The binder covered a mostly helical surface of a LexA repressor DNA-binding domain-containing protein from Streptomyces. The site ran from one helix, across a short serine-rich loop, and along the following helix, which displayed a tyrosine and several charged side chains.

Target sequence: MLVKDHLTERQERILKCIRDWIAEHGEAPSVREIGRAVGLSSKSSVAYQLDRMEQLGVIDRSVRRGRGRGIALPR

Starting antibody Fv, VH and VL: VH: EVQLVQSGAEVKKPGESLKISCKGSGYTFTSYMIGWVRQMPGKGLEWMGMIYVDTSRTRYSPSFQGQVTISADKSITTAYLQWSSLKASDTAMYYCARMPPDFGDDPTMPWGQGTLVTVSS VL: DIVMTQTPLSSPVTLGQPASISCRSSQSLLDLKGDYELSWLQQRPGQPPRLLIYKASNRASGVPDRFSGSGAGTDFTLKISRVEAEDVGVYYCMQDEDLPSTFGGGTKVEIK

Modelled complex:
Amino acid sequence: MLVKDHLTERQERILKCIRDWIAEHGEAPSVREIGRAVGLSSKSSVAYQLDRMEQLGVIDRSVRRGRGRGIALPR
Amino acid sequence: EVQLVQSGAEVKKPGESLKISCKGSGYTFTSYMIGWVRQMPGKGLEWMGMIYVDTSRTRYSPSFQGQVTISADKSITTAYLQWSSLKASDTAMYYCARMPPDFGDDPTMPWGQGTLVTVSS
Amino acid sequence: DIVMTQTPLSSPVTLGQPASISCRSSQSLLDLKGDYELSWLQQRPGQPPRLLIYKASNRASGVPDRFSGSGAGTDFTLKISRVEAEDVGVYYCMQDEDLPSTFGGGTKVEIK
């Protein structure tokens, strides 16, 4: 069962942003880059969405190594 | 009408456990966060932590990490604040507040009426 | 954590006169849209807090126009143009730019 069928419209836009950014730049976008791309006001607002999306399994932040952004897309 | 209704006042002894509640109504409970705020007698407001109701993910303020447990039961639209072993220094008023994911989308912040917890030896 | 510092601690005011409350943050509260994630809350005696101002300068629903917020960056001000008896209470600034959210220490407004 694909968990992304439960994503909100904004979460779908975040997922698209992450996918497109990785394709263009070879790395995940920052929290600020995500927020600006999808119209969220604050780092707190972006964190809310990313925490939800991680719980749903549509992104993976477990691969961070303390060097900054570590958002990955699961297969 | 959005409402947050908290459980009643508690009088406890040090070492006892306690779980207080905050029941939300009049809105989609899973679309918001619930935060818990402590106000010690005569003092200001302090965030204790927040719960993302839909995922049950919690974020605690550093001074409260490991001191309390925040949880929620979506089926009865209720958030909880829990101590395993109360201390006299836990005597305070405790509020719940509903936080939107983004104030730009929803500029409201309803509060519960407060729960007075008194812990005396 | 972003530290929020309020001044004064107490503001005794003659009825009908203005009051001004200051809040400084340890980091810029500039959000991703060019606004500031600074709110003002009012706590009347014996009551829970309520939201007065959000995003530095916007009044919440039902808040009288005698309340106004201003500021930018790290320095913010709440003004009450003519203090009324119902305005007695403690006022808090709060930031929600970054986690965890934090409160200022509070400013007590009272009638002298």
């Amino acid at each position: 069962m694909l968990v992304k069928d439960h994503l909100t419209e904004r979460q779908e836009r975040i997922l698209k942003c992450i996918r497109d950014w990785i394709a263009e730049h070879g790395e995940a976008p920052s929290v600020r880059e995500i927020g600006r791309a999808v119209g969220l006001s604050s780092k707190s607002s972006v964190a809310y969405q990313l925490d939800r999306m991680e719980q749903l399994g549509v992104i993976d932040r477990s691969v961070r190594r303390g060097r900054g952004r570590g958002i990955a897309l699961p297969r | 009408e959005v409402q947050l209704v908290q459980s009643g006042a508690e009088v406890k002894k040090p070492g006892e456990s306690l779980k207080i509640s905050c029941k939300g109504s009049g809105y989609t409970f899973t679309s918001y966060m619930i935060g818990w705020v402590r106000q010690m007698p005569g003092k200001g407001l302090e965030w204790m932590g927040m719960i993302y109701v839909d995922t049950s993910r919690t974020r605690y303020s550093p001074s409260f990490q490991g001191q309390v447990t925040i949880s929620a039961d979506k089926s009865i639209t209720t958030a909880y604040l829990q101590w395993s072993s109360l201390k006299a220094s836990d005597t305070a008023m405790y509020y719940c507040a509903r936080m939107p994911p983004d104030f730009g989308d929803d500029p409201t912040m309803p509060w519960g009426q407060g729960t007075l917890v008194t812990v005396s030896s | 954590d972003i530290v929020m510092t309020q001044t004064p601690l107490s503001s005794p005011v003659t009825l009908g006169q203005p009051a001004s409350i200051s809040c400084r943050s340890s980091q810029s509260l500039l959000d991703l849209k060019g606004d500031y994630e600074l709110s003002w809350l009012q706590q009347r005696p014996g009551q829970p807090p309520r939201l007065l101002i959000y995003k530095a300068s916007n009044r919440a629903s039902g808040v009288p126009d005698r309340f106004s917020g201003s500021g930018a960056g790290t320095d913010f001000t709440l003004k009450i143009s003519r203090v009324e008896a119902e305005d007695v209470g403690v006022y808090y600034c709060m930031q929600d730019e970054d986690l965890p959210s934090t409160f200022g220490g509070g400013t007590k407004v009272e009638i002298k």

Every binding verdict below, like every structure, came from computation rather than measurement. Binder residues are marked VH or VL and numbered sequentially along each chain, not by an antibody scheme; unmarked residues belong to the target. Each design was compared with the parent sequence, meaning the best one up to that point.

## Design 1: VH Tyr52

The first edit was VH tyrosine 52 to phenylalanine, in CDR-H2. The tyrosine lay against target Tyr48 and Asp51 and hydrogen-bonded to the latter. My guess from the prediction was that this edit left binding about unchanged, so the parent sequence stayed.

Phenylalanine kept both packing contacts and gave up the hydrogen bond. That suggested the ring did most of the work, with the hydroxyl adding little.

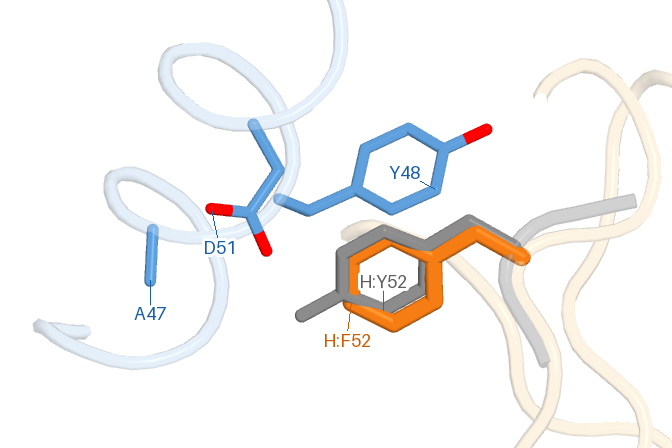
VH tyrosine 52 to phenylalanine, with the old side chain in gray, the new one in orange, and target Ala47, Tyr48 and Asp51 in blue. Dashes in these pictures mark polar contacts in a single prediction; the text goes by what most predictions agree on, which may be fewer bonds.

## Design 2: VH Tyr52

VH tyrosine 52 to lysine replaced the same ring, beside target Tyr48 and Asp51, with a flexible, positively charged chain. The computed verdict on this variant was detrimental, and it was dropped.

No reliable pose emerged. A lysine might in principle pair with Asp51, but that possibility apparently did not make up for losing a flat aromatic surface.

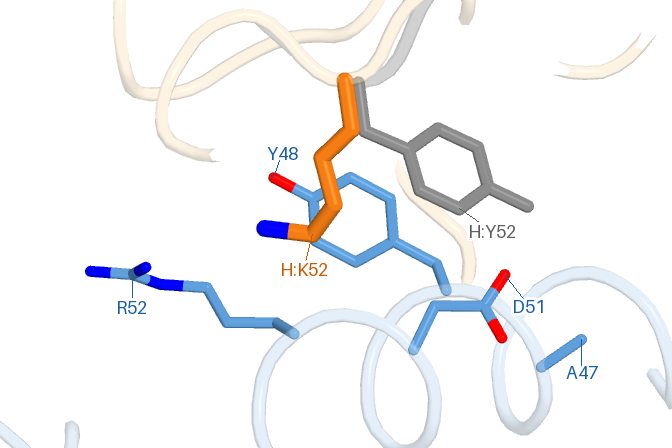
VH tyrosine 52 to lysine, overlaid on the parent pose, with target Ala47, Tyr48, Asp51 and Arg52.

## Design 3: VL Leu32

In CDR-L1, the edit was VL leucine 32 to phenylalanine. The leucine touched target Arg32, Gly35, Ser41 and Ser42, and shared a main-chain hydrogen bond with Ser41. The variant went down as a predicted tighter binder and became the parent sequence.

Phenylalanine retained those contacts, reached target Val31 and Lys43, and added a hydrogen bond from its backbone to Arg36. Next door, VL Asp31 gained contact with Ser42. The larger ring probably covered the junction of helix and loop more completely.

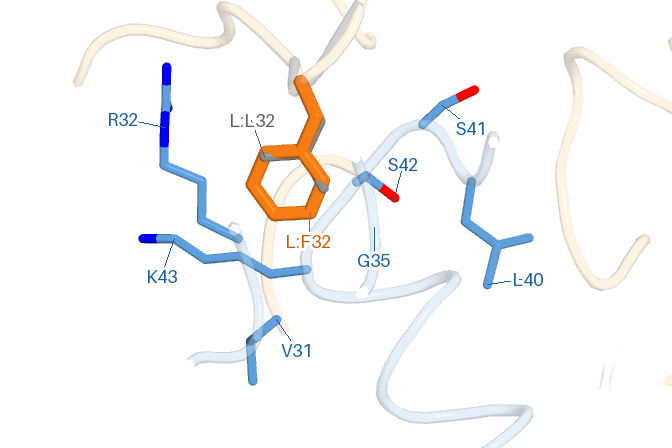
VL leucine 32 to phenylalanine, with target Val31, Arg32, Gly35 and Leu40 through Lys43.

## Design 4: VH Met33

VH methionine 33 to tryptophan changed a CDR-H1 residue that rested on target Tyr48. If tested, the design was expected to come out far behind the parent sequence.

The complex could not be modelled with confidence. My reading was that a rigid double ring needed more room than the space beside Tyr48 offered, whereas methionine could bend to fit.

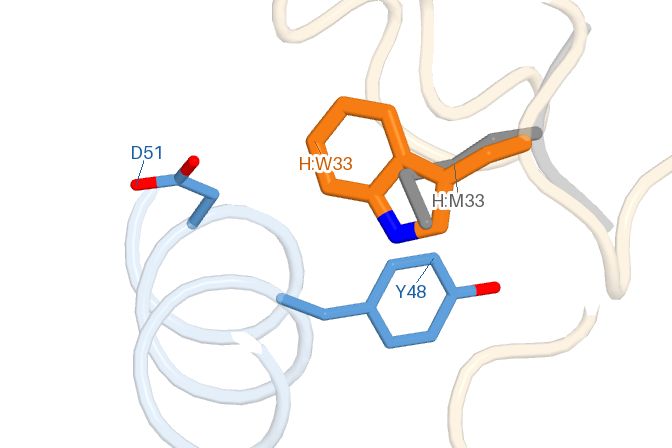
VH methionine 33 to tryptophan, superimposed on the parent pose, with target Tyr48 and Asp51.

## Design 5: VL Glu97

The edit VL glutamate 97 to leucine fell in CDR-L3, where the glutamate's backbone hydrogen-bonded to target Lys43 and Ser44. Introducing leucine sharply lowered the predicted affinity.

There was no dependable structure to inspect, and the old contacts did not explain the loss, since leucine has the same backbone groups. Possibly the acidic side chain supported the loop's shape or suited the positive charge of nearby Lys43.

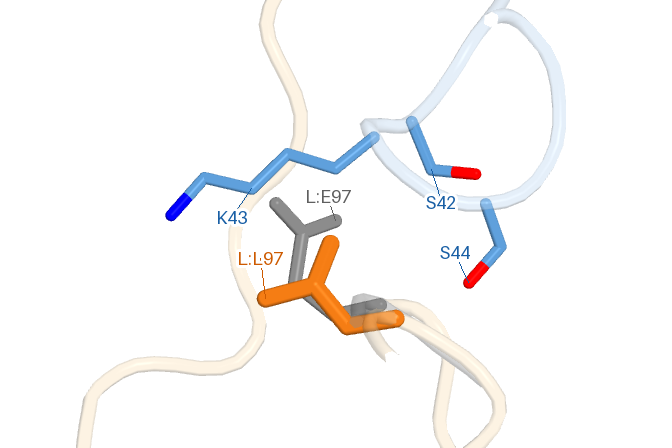
VL glutamate 97 to leucine, placed on the parent pose, with target Ser42, Lys43 and Ser44.

## Design 6: VH Pro101

VH proline 101 to isoleucine altered CDR-H3. The proline sat against target Tyr48, and its backbone accepted a hydrogen bond from Ser45. Going by the prediction, my guess was that this edit weakened binding.

The variant's placement was uncertain. Proline restricts the backbone, so replacing it may have loosened a turn that presented the loop to the target helix.

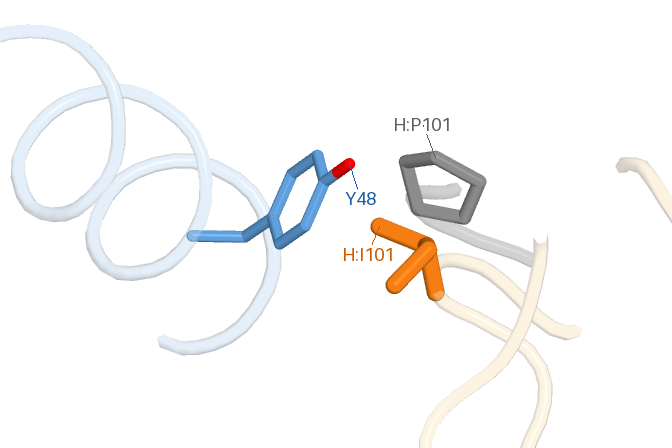
VH proline 101 to isoleucine, beside target Tyr48.

## Design 7: VH Asp102

One position along, the edit was VH aspartate 102 to leucine. The aspartate hydrogen-bonded to both the backbone and side chain of target Ser41, and also touched and hydrogen-bonded to Ser45. Once evaluated, the variant was predicted to be strongly detrimental.

Its contacts could not be assigned reliably. Leucine branches much as aspartate does, but its side chain accepts no hydrogen bonds, so it probably left those serines without a partner.

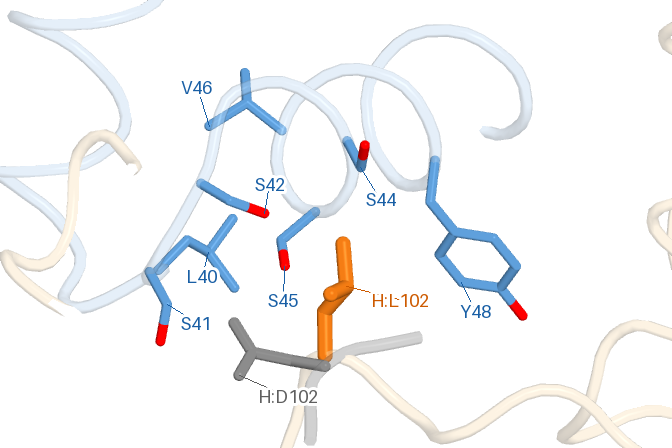
VH aspartate 102 to leucine, overlaid on the parent pose, with target residues including Ser41, Ser42, Ser44 and Ser45.

## Design 8: VL Lys33

VL lysine 33 to proline changed a CDR-L1 residue that lay along target Gly39 and Ser41 and hydrogen-bonded to the Gly39 backbone. The predicted outcome was a far looser binder than the parent sequence.

No convincing arrangement was found. Proline removed the lysine's amine and also constrained the backbone right beside VL Phe32, and either change could have been responsible.

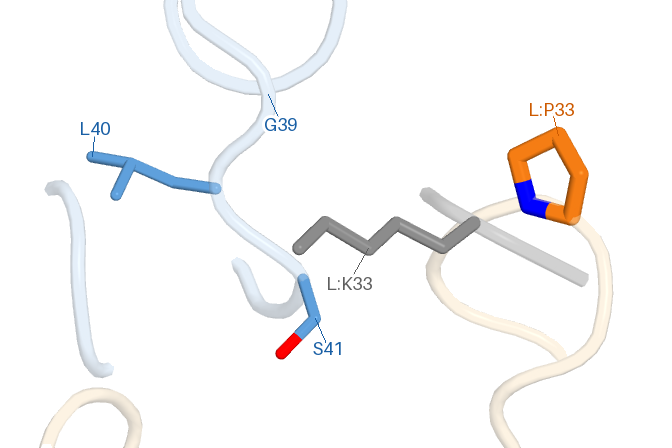
VL lysine 33 to proline, with target Gly39, Leu40 and Ser41.

## Design 9: VL Phe32

VL phenylalanine 32 to tryptophan enlarged the ring that contacted target Val31, Arg32, Gly35 and Ser41 through Lys43. In a test, this design would be expected to trail the parent sequence by a wide margin.

The model gave no trustworthy pose. With leucine below phenylalanine and tryptophan far below it, the site seemed to reward added bulk only up to about a single ring.

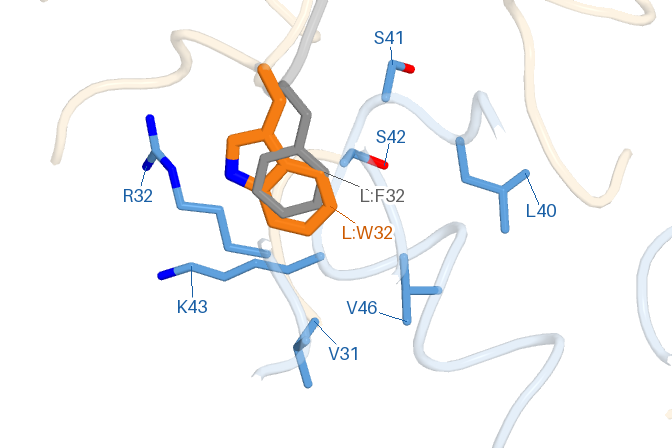
VL phenylalanine 32 to tryptophan, with target Val31, Arg32, Leu40 through Lys43, and Val46.

## Design 10: VH Tyr32

In CDR-H1, VH tyrosine 32 to leucine replaced a residue that only grazed target Tyr48. Putting leucine there greatly reduced the modelled affinity.

The binding geometry was unresolved, and so faint a contact did not account for the drop. The tyrosine may have braced the binder's own loops, a role that target contacts would not reveal.

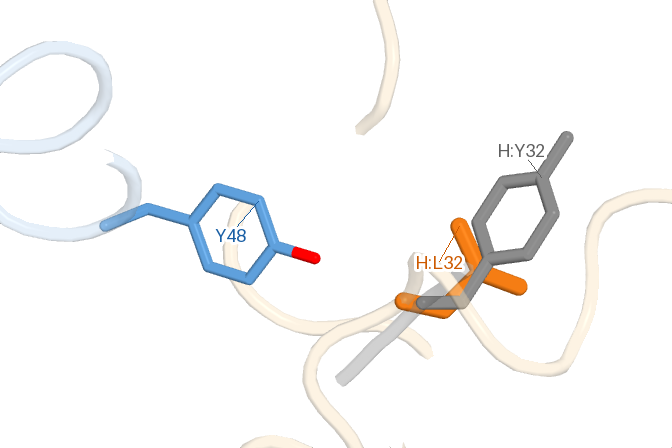
VH tyrosine 32 to leucine, near target Tyr48.

## Design 11: VL Ser101

VL serine 101 to phenylalanine changed a CDR-L3 position with no consistent contact with the target. My guess, based on the computation, was that it made binding weaker.

No firm pose was available, and there was no lost contact to blame. A large ring in place of a small polar group might have crowded neighboring loops.

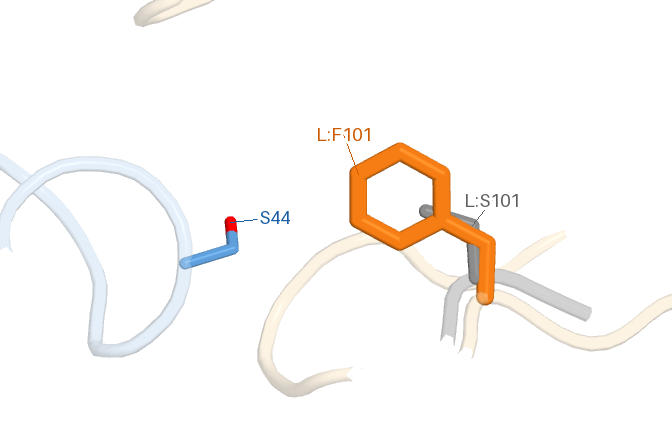
VL serine 101 to phenylalanine, with target Ser44.

## Design 12: VH Asp102

VH aspartate 102 to tyrosine exchanged the carboxylate bridging target Ser41 and Ser45 for a ring bearing a hydroxyl. The computed verdict was heavily detrimental.

The variant could not be placed securely. Tyrosine can hydrogen-bond, but its hydroxyl sits much farther from the backbone. Taken with the leucine result, this pointed to a need for a short, polar acceptor.

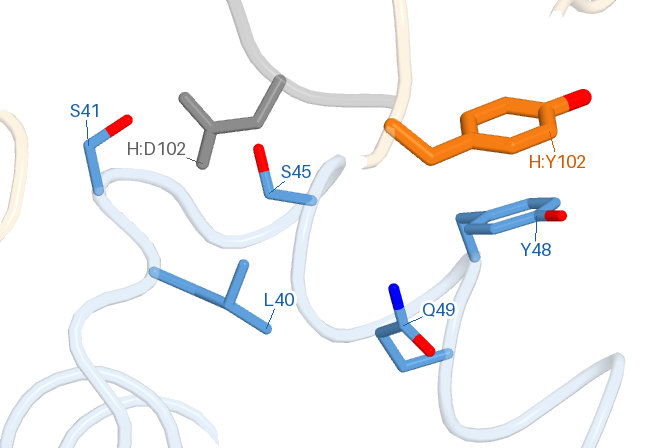
VH aspartate 102 to tyrosine, with target Leu40, Ser41, Ser45, Tyr48 and Gln49.

## Design 13: VH Met33

VH methionine 33 to alanine cut the side chain resting on target Tyr48 down to a methyl group. This variant was predicted to bind more tightly and was carried forward as the parent sequence, alongside VL Phe32.

Alanine still touched Tyr48, and its backbone now hydrogen-bonded to it. Meanwhile, the VH Ser31 backbone lost its bond to Tyr48, and VH Asp54 stopped packing against Arg52, though their salt bridge remained. Given the tryptophan result, the likeliest explanation was that a small residue let Tyr48 settle closer to the binder's main chain.

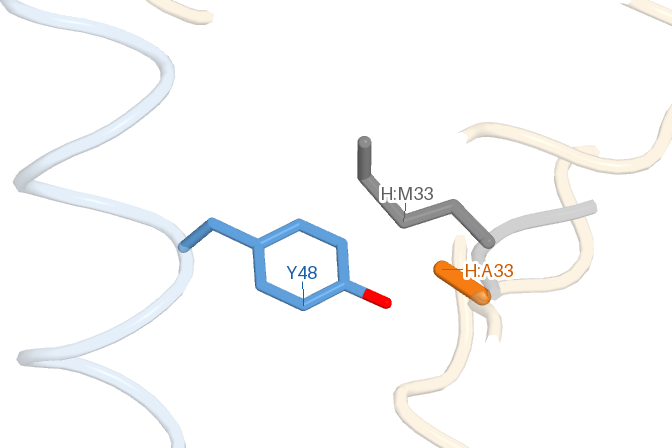
VH methionine 33 to alanine, beside target Tyr48.

## Design 14: VH Tyr52

The edit was VH tyrosine 52 to valine. In the current parent sequence, the tyrosine contacted target Arg52 as well as Tyr48 and Asp51, and still hydrogen-bonded to Asp51. If tested, the design was predicted to finish a long way behind.

Modelling produced no credible complex. Valine was probably too short to span that stretch of helix. Of the replacements tried here, only phenylalanine held level, which again implicated the ring.

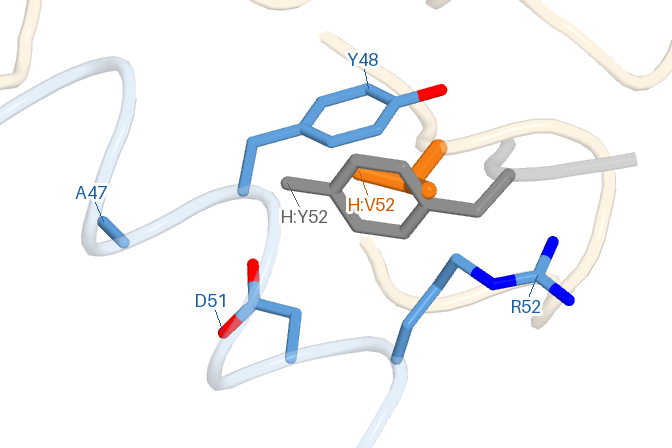
VH tyrosine 52 to valine, with target Ala47, Tyr48, Asp51 and Arg52.

## Design 15: VH Pro101

VH proline 101 to isoleucine came up again, now with VH Ala33 present. The proline still met target Tyr48 and bonded through its backbone to Ser45. Introducing isoleucine lowered the predicted affinity, this time severely.

The pose was again unreliable. Trimming another residue beside Tyr48 evidently had not made isoleucine acceptable, consistent with proline mattering for loop shape.

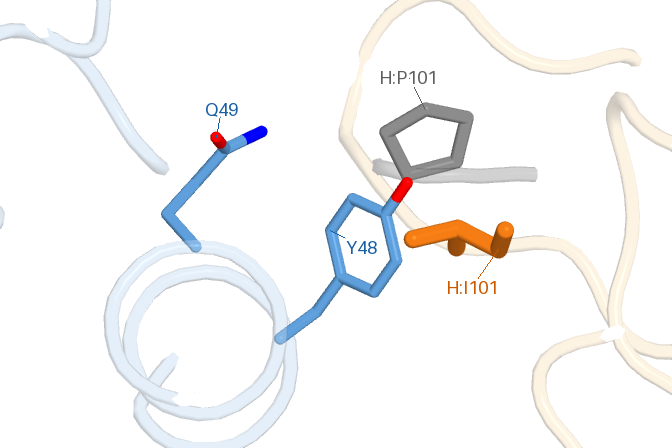
VH proline 101 to isoleucine, with target Tyr48 and Gln49.

## Design 16: VH Asp54

VH aspartate 54 to glutamate lengthened the CDR-H2 side chain that formed a salt bridge with target Arg52. From the prediction, my guess was that binding became much weaker.

No clear pose showed what became of the bridge. Since the charge was unchanged, geometry was the likely issue: the extra methylene may have misplaced the carboxylate or disturbed the turn of the loop.

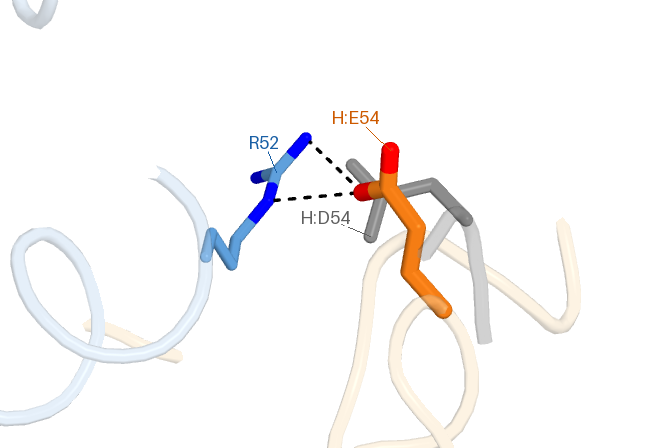
VH aspartate 54 to glutamate, with target Arg52.

## Design 17: VH Thr55

VH threonine 55 to valine swapped a hydroxyl for a methyl group where CDR-H2 leaned on target Arg52, Gln55 and Leu56. The predicted verdict was beneficial, and this design became the parent sequence.

Valine touched the same residues, while VH Arg57 lost its salbridge to Asp51, so the contacts alone did not explain the gain. Plausibly, a nonpolar side chain of the same shape better suited Leu56 and the hydrocarbon portions of Arg52 and Gln55.

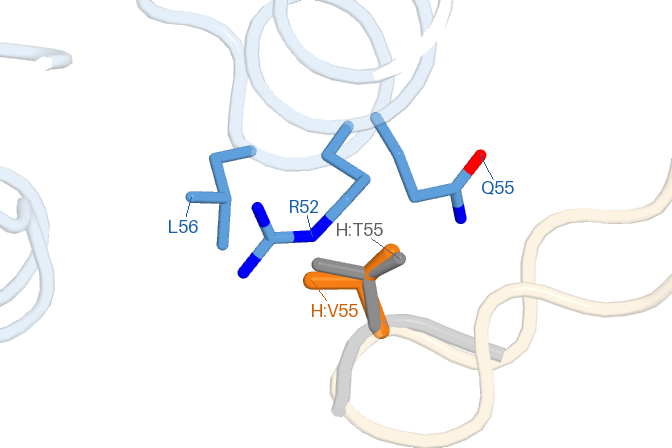
VH threonine 55 to valine, with target Arg52, Gln55 and Leu56.

## Design 18: VH Gly104

VH glycine 104 to aspartate added a side chain at a CDR-H3 position that just brushed target Ser41. Predicted binding was on par with the parent sequence, so the edit was not kept.

The aspartate hydrogen-bonded to Ser41, and the VH Pro101 backbone regained a bond to Ser45 that the parent sequence lacked. The cost of stripping water from a carboxylate may have cancelled those gains.

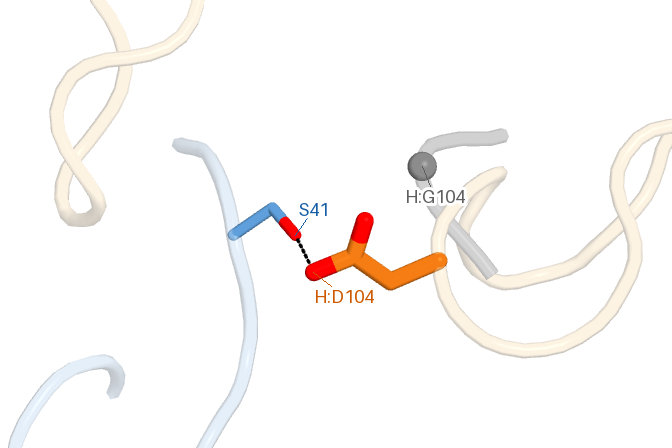
VH glycine 104 to aspartate, beside target Ser41.

## The resulting sequence and the target's preferences

The best overall was design 17: VH: EVQLVQSGAEVKKPGESLKISCKGSGYTFTSYAIGWVRQMPGKGLEWMGMIYVDVSRTRYSPSFQGQVTISADKSITTAYLQWSSLKASDTAMYYCARMPPDFGDDPTMPWGQGTLVTVSS VL: DIVMTQTPLSSPVTLGQPASISCRSSQSLLDFKGDYELSWLQQRPGQPPRLLIYKASNRASGVPDRFSGSGAGTDFTLKISRVEAEDVGVYYCMQDEDLPSTFGGGTKVEIK

It combined VL leucine 32 to phenylalanine, VH methionine 33 to alanine and VH threonine 55 to valine. It ranked far above the start in predicted binding, although confidence in its modelled interface was only moderate.

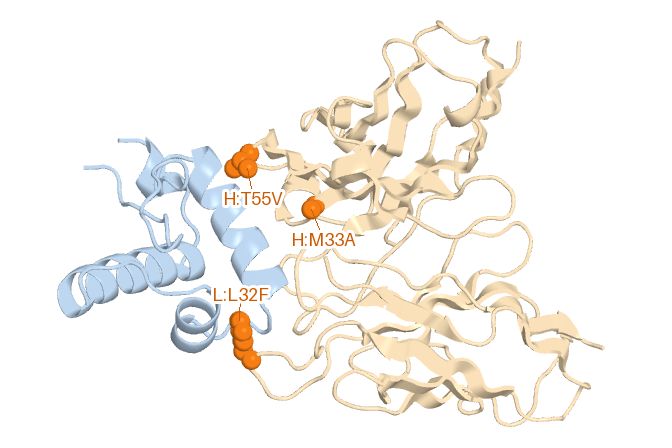
The whole final complex, with the target in pale blue, the binder in pale orange, and side chains that differ from the start as orange spheres.

Around target Tyr48, the predictions favored a close fit from a small alanine at VH 33, an aromatic ring at VH 52 and proline at VH 101. Farther along that helix, they preferred the short VH Asp54 opposite Arg52 and the nonpolar VH Val55 beside Leu56.

At the serine-rich loop, they favored VH Asp102 between Ser41 and Ser45, phenylalanine at VL 32, and keeping VL Lys33 by Gly39 and VL Glu97 in the stretch whose backbone held Lys43 and Ser44. Salt bridges from VH Arg57 to Glu54, VH Arg59 to Asp51 and VH Asp105 to Arg10 were also modelled, but no edit probed their value.

The predictions argued against tryptophan at VH 33 or VL 32, losing the ring at VH 52, lengthening VH Asp54, and replacing VH Asp102 with anything as greasy or bulky as leucine or tyrosine. They also favored leaving VH Tyr32 and VL Ser101 alone, even though those residues had little or no contact with the target.